The target was the CXXX repeat peptide modification system protein from Dubosiella, possibly a single domain of it.

Target sequence: MNIEYALSDEDLEFIKNVFEKKLALEALIKSEGISANLMKDLISTYSQINAEYTNWWSKKIKELNLENSNYELQVDFENKRIVNI

Starting minibinder sequence: MERSSYKKFIIEALEKLLKIAEEEEEEEEEEEEEEDLEEFLEEAEKILKELLELGDDEVEIEFKFDELLDIVNKKDPKFLDAFFEVLLEIIRQ

The predicted pose of the binder on its target:
């Protein structure tokens, strides 16, 4: 079954911001030259952002009644909707 | 294909780093150290302009980010630490 669910502007802005922070932190963590203290802060921050990302998806999966499905889902930021892969 | 990128964080961090470096250049009394800072400012400003012209292509942004880190590290490894700290602070907002 194809999944296409529209997102409100508020949902889209929130998850876009969280996703962008997640990408930035992933790029930082794999960079060379980071001090041990800064790496600890990076990993802690990444853990927090990842929890926000996972929590948002858990709520959306529940709202969409997809808790028992095997769909791999992503956000289509251009078309402002959730789609399956 | 997602059209989302992290370049806004890099741009803001680079703008802050440039302001710090410009203030250091104004206070620098040694001619050779001033010339080194001017060279850094030129290279960093070029990367800033290129980032502003890039779209949301993550691969191109990652390539430019790697170039920026090379320039900052070549200038002074302690500058690299400062850049990462500024960038993390921006992300945590």
């Amino acid at each position: 079954m194809n999944i296409e669910y529209a997102l409100s502007d508020e949902d889209l802005e929130f998850i876009k911001n969280v996703f962008e922070k997640k990408l930035a932190l992933e790029a930082l963590i794999k960079s060379e030259g980071i001090s041990a203290n800064l790496m600890k802060d990076l990993i802690s921050t990444y853990s927090q952002i990842n929890a926000e990302y996972t929590n948002w998806w858990s709520k959306k999966i529940k709202e969409l009644n997809l808790e028992n499905s095997n769909y791999e889902l992503q956000v289509d930021f251009e078309n402002k909707r959730i789609v399956n892969i | 294909m997602e059209r989302s990128s992290y370049k806004k964080f890099i741009i803001e961090a680079l703008e802050k780093l440039l302001k710090i470096a410009e203030e250091e250049e104004e206070e620098e009394e040694e001619e050779e150290e001033e010339e080194d800072l001017e060279e850094f400012l030129e290279e960093a400003e070029k990367i800033l302009k290129e980032l502003l012209e890039l779209g949301d292509d993550e691969v191109e942004i990652e390539f430019k980010f790697d170039e920026l880190l090379d320039i900052v590290n070549k200038k002074d490894p302690k500058f690299l630490d400062a850049f990462f700290e500024v960038l993390l602070e921006i992300i945590r907002q």

All structures and outcomes described here were computed, and none was measured.

## Trial 1

F65H+F84S replaced two binder phenylalanines. F65 had rested against target A27 and L28, and F84 against target L28, S31, I34 and L38. With these replacements, binding was predicted to weaken greatly, and the starting design remained the running best. The complex could not be modelled reliably. Both new side chains were more polar and probably covered this largely hydrophobic patch poorly, although their effects were not separated.

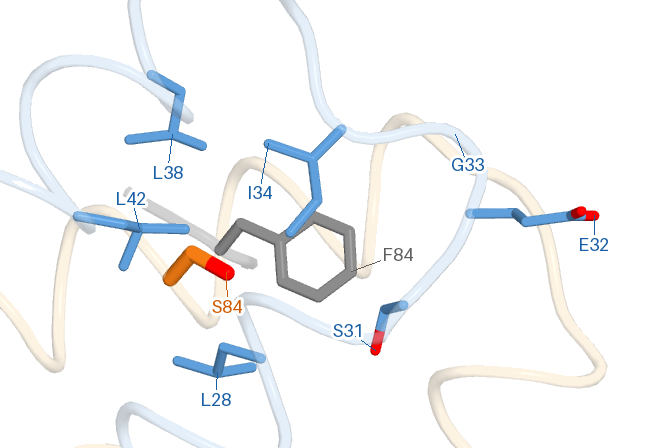
F84S beside target L28, I34 and L38, with the old side chain gray, the new one orange and target residues blue. Here and below, any dashes link polar atoms that lie close in one sampled model; the text follows the consensus of the predictions, so the two can differ.

## Trial 2

In E58P+F65Y, both on binder helix 3, E58 had only grazed target L23, while F65 had lain against target A27 and L28. The target was predicted to be held more tightly, and the variant became the running best. P58 made no lasting contact, whereas Y65 hydrogen-bonded to target S31. Keeping the ring while adding a hydroxyl plausibly suited this polar residue, though proline may also have contributed.

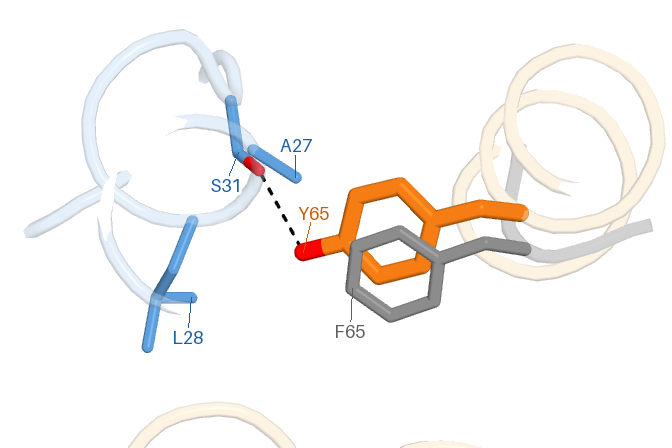
F65Y with target A27, L28 and S31.

## Trial 3

F9L+E85L altered binder F9, which had lain across target E20, K21 and A24, and binder E85, which had touched target L38. Predicted binding moved sharply downward, and the pair was discarded. No dependable binding arrangement emerged. Leucine may have been unable to replace a flat ring covering alanine and the nonpolar stems of the charged residues, but E85L could also have been responsible.

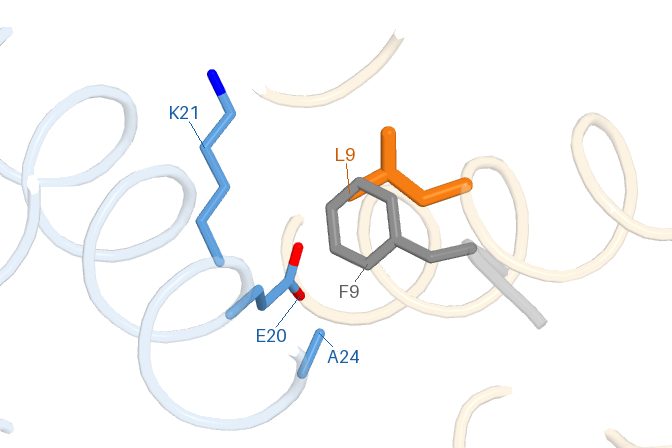
F9L with target E20, K21 and A24.

## Trial 4

F79L+F84Y changed binder helix 4, where F79 had made no persistent target contact and F84 had covered target L28, S31, I34 and L38. The computed verdict for binding was improvement, and the variant became the running best. Y84 retained those contacts and added a hydrogen bond to the backbone of target E32, while binder E2 gained contact with target Q74. L79 stayed off the interface. Tyrosine probably suited a hydrophobic patch bordered by accessible loop backbone, although an indirect effect of F79L was not excluded.

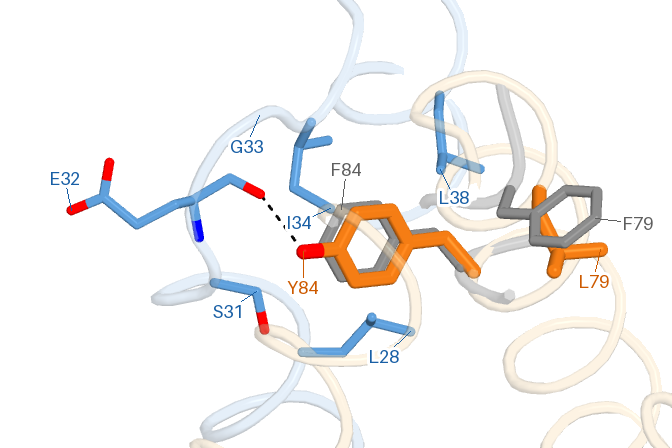
F84Y and F79L with target L28, S31, E32, I34 and L38.

## Trial 5

In R3Y+F9M, binder R3 had brushed target F19, F77 and E78, and F9 had covered target E20, K21 and A24. Predicted affinity was far lower than for the running best, which was retained. Y3 met target L23, but M9 only skimmed target A24. Binder K8 lost its salt bridge to target E20, Y6 left target L23, and E2 left target Q74. Flexible methionine probably supported helix 1 less well than the rigid ring had.

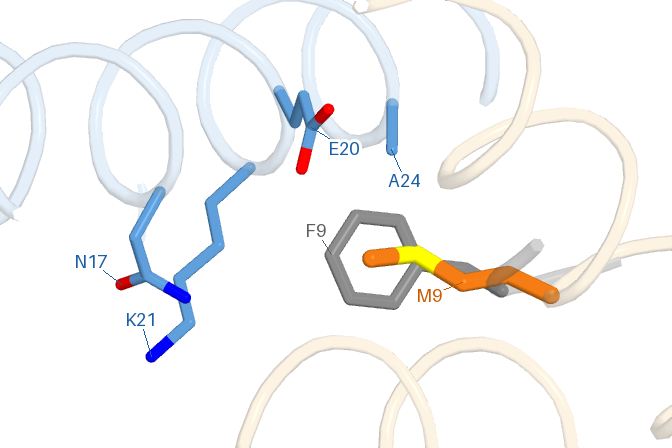
F9M with target N17, E20, K21 and A24.

## Trial 6

Y6L+D81Q replaced binder Y6, which had spanned target L23, A24 and A27, and D81, which had grazed target G33. This binder was predicted to bind much more weakly than the running best and was set aside. L6 reached only target A27, and binder E2 shifted from target Q74 to L23. Q81 hydrogen-bonded to target S35 and to the backbone of G33 and S35. These bonds apparently could not offset the reduced hydrophobic coverage at position 6.

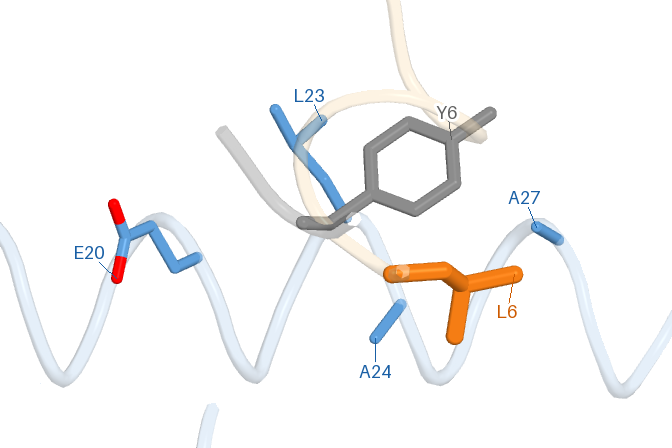
Y6L with target E20, L23, A24 and A27.

## Trial 7

R3Y+E29D involved two binder loop residues: R3, lightly touching target F19, F77 and E78, and E29, with no regular target contact. With this pair introduced, binding was expected to stay about the same, and the running best stood. Y3 settled against target K16 and F77, D29 remained uninvolved, and binder E2 lost target Q74. The tolerance of R3Y here pointed to F9M as the likelier cause of the loss in trial 5.

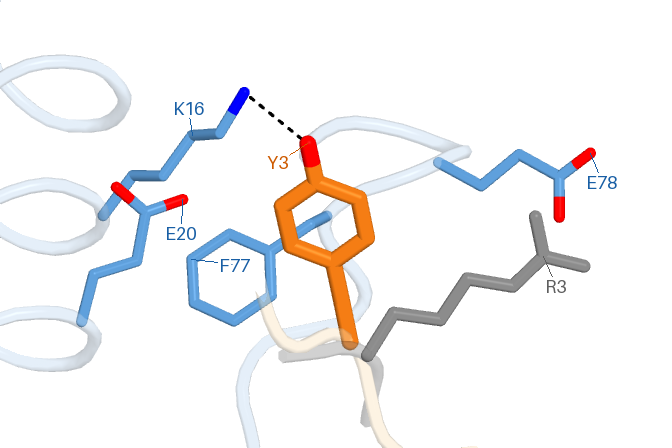
R3Y with target K16, E20, F77 and E78.

## Trial 8

In E2N+A13T, binder E2 had rested on target F19, Q74 and F77, while A13 had no sustained target contact. The target was predicted to be held far more weakly, and neither replacement was kept. The binder's placement became uncertain. Shorter asparagine may have fallen short of the target's aromatic rings, or β-branched threonine may have disturbed helix 1.

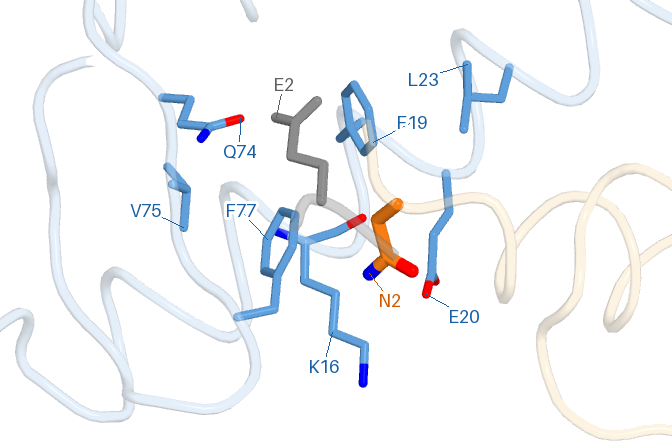
E2N, laid onto the earlier design's pose, with target F19, Q74 and F77.

## Trial 9

Y6L+E32D changed binder Y6, which had covered target L23, A24 and A27, and binder E32, which had not engaged the target. The predicted direction for binding was steeply downward, leaving the running best in place. L6 touched target A24 and A27 but missed L23, and D32 stayed uninvolved. Binder I91 lost its backbone hydrogen bond with target K21, and E2 left target Q74. Together with trial 6, this suggested that leucine was too small to replace the ring.

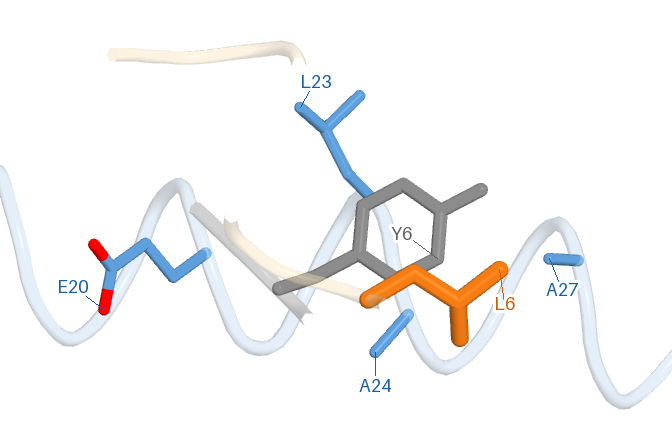
Y6L with target E20, L23, A24 and A27.

## Trial 10

In L69F+L80I, binder L69 had made only marginal contact with target S31, and L80 with target E32. The computed verdict was severe impairment of binding, and the pair was dropped. No trustworthy complex was obtained, which the loss of such faint contacts did not explain. Added bulk or branching may have disrupted the binder's own helix packing.

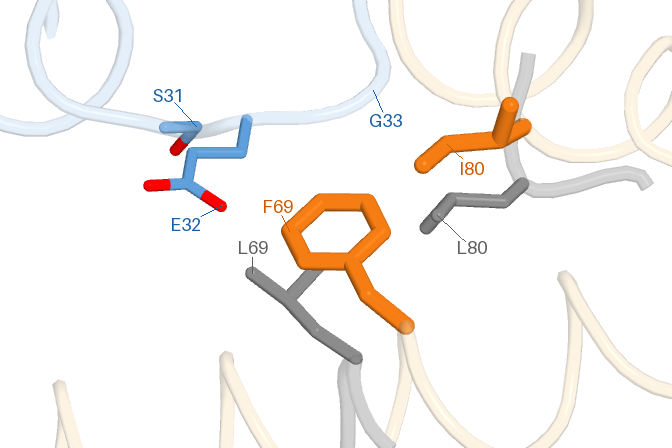
L69F and L80I with target S31, E32 and G33.

## Trial 11

M1S+D81Q replaced binder M1, which had brushed target Q74 and D76, and D81, which had brushed target G33. Predicted affinity was similar to that of the running best, which was kept. S1 made no stable contact, while Q81 again hydrogen-bonded to target G33 and S35. These peripheral bonds may have done little more than replace bonds to water. The result further implicated Y6L in trial 6.

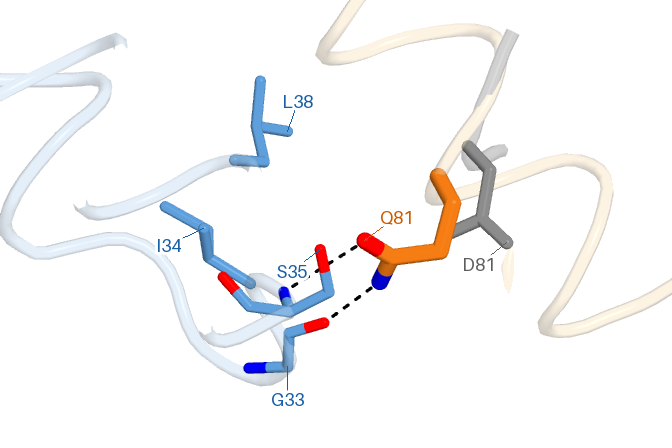
D81Q with target G33, I34, S35 and L38.

## Trial 12

In E62L+D81Q, binder E62 had no consistent target contact in the running best, and D81 had grazed target G33. This binder was predicted to bind about as strongly as the running best and was not adopted. Q81 bonded to the backbone of target G33 and S35. L62 skimmed target A27, which gained contact with binder Y65 but lost Y6, and binder E2 left target F19 and Q74. Gains and losses may have cancelled.

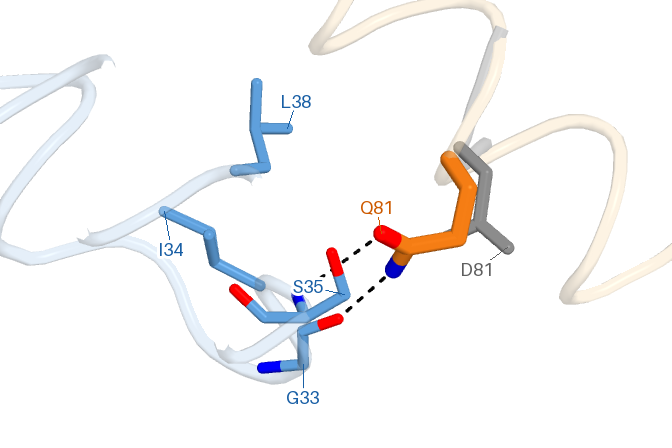
D81Q with target G33, I34, S35 and L38.

## Trial 13

Y84R+L87F replaced binder Y84, which had covered target L28, S31, I34 and L38 and bonded to the E32 backbone, and L87, which had touched target L28. With these replacements, binding was predicted to weaken markedly, so neither was carried forward. R84 bonded to the backbone of target E32 and G33 but left S31, and F87 added target A24. Binder D81 gained target S35 and L38, while Y65 lost its hydrogen bond and E2 left target F19 and Q74. Charge on a hydrophobic patch, or crowding by F87, may have outweighed the additional bonds.

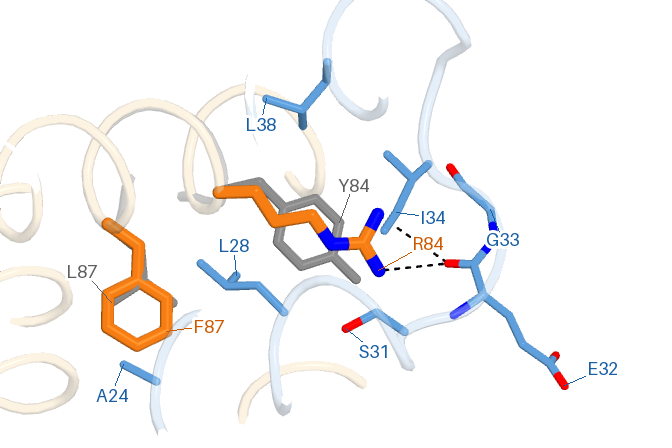
Y84R and L87F with target A24, L28, E32, G33, I34 and L38.

## Trial 14

In Y6H+I91Y, binder Y6 had spanned target L23, A24 and A27. Binder I91 had nestled against target K21, A24 and L25, with a backbone hydrogen bond to K21. The hold on the target was predicted to be far weaker, and the running best stood. Modelling gave no credible placement. Histidine may have been too small and polar at position 6, or tyrosine too bulky at position 91.

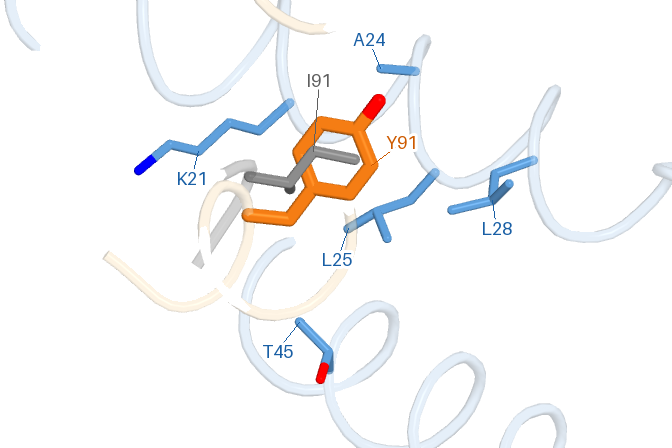
I91Y with target K21, A24, L25, L28 and T45.

## Trial 15

Y65L+Y84F replaced binder Y65, which had hydrogen-bonded to target S31, and Y84, which had covered the patch around target L28 and bonded to the E32 backbone. Predicted binding moved downward, and both tyrosines were retained. L65 only brushed target A27 and L28, while F84 preserved the packing without the bond. Binder L80 gained target G33, and I91 lost target A24. The result was consistent with useful hydroxyls, but did not separate them from each other or from the ring lost at position 65.

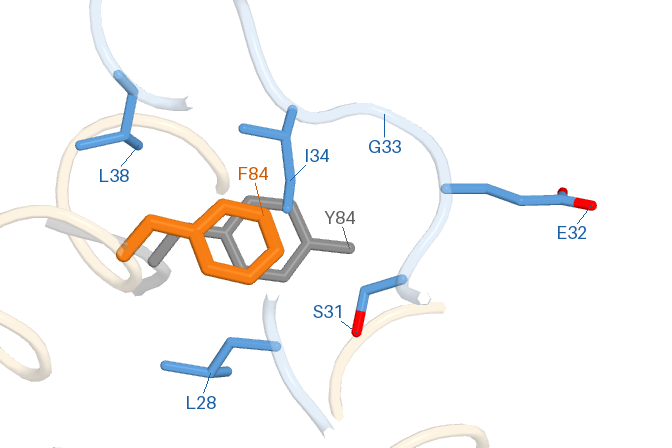
Y84F with target L28, S31, E32, I34 and L38.

## Trial 16

In S5T+L88I, binder S5 had lightly touched target E20, and L88 had sat against target L42 and T45. The computed verdict was a large impairment of binding, and the variant was rejected. T5 still only grazed target E20. I88 met target L28, L38 and L42 but left T45, and binder R92 gained a salt bridge to target D41. These contacts did not readily explain the loss, although β-branching may have strained the local backbone.

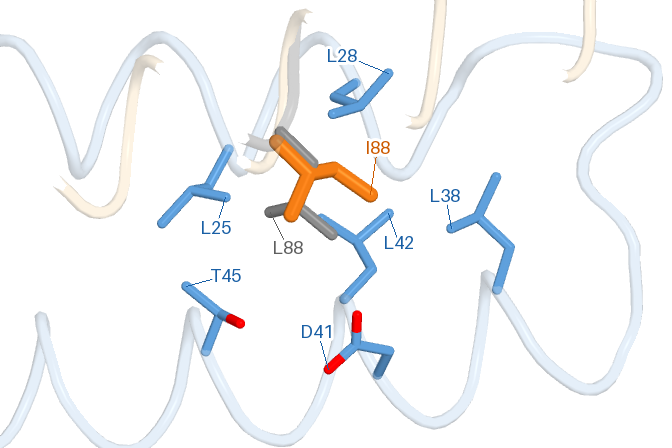
L88I with target L28, L38, D41, L42 and T45.

## Final design and target preferences

The best design came from trial 4 and carried E58P+F65Y+F79L+F84Y. It was predicted to bind far better than the starting design, with a confidently modelled interface.

Final sequence: MERSSYKKFIIEALEKLLKIAEEEEEEEEEEEEEEDLEEFLEEAEKILKELLELGDDPVEIEFKYDELLDIVNKKDPKLLDAFYEVLLEIIRQ

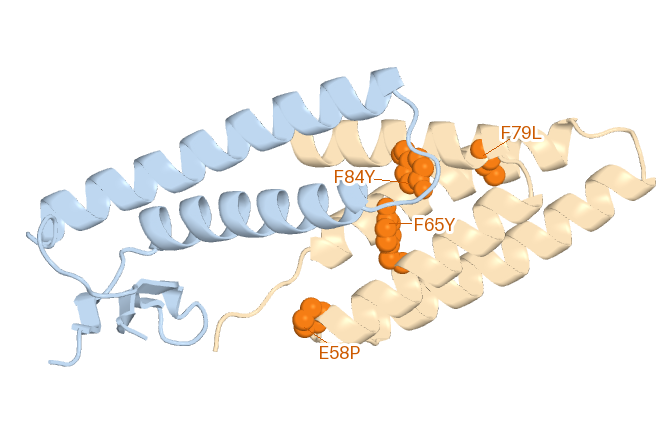
The final complex, with the target pale blue, the binder pale orange and side chains differing from the start as orange spheres.

The predictions favored large aromatic side chains on binder helix 1, with Y6 over target L23, A24 and A27, and F9 over target E20, K21 and A24. They also favored tyrosines at binder positions 65 and 84, offering hydroxyls to target S31 and the E32 backbone, while the Y84 ring covered target L28, I34 and L38.

Aliphatic residues completed the favored surface: binder L87 on target L28, L88 on target L42 and T45, and I91 on target K21, A24 and L25. At the edges, binder E2 lay against target F19, Q74 and F77, K8 formed a salt bridge with target E20, and R92 hydrogen-bonded to target T45.

The predictions disfavored variants with smaller or nonaromatic residues at positions 6 and 9, serine or arginine at 84, or altered hydrophobic shapes at 69, 80, 87, 88 and 91. Because replacements came in pairs, these individual preferences remained inferences. Extra peripheral contacts from positions 3 and 81 brought no clear predicted gain.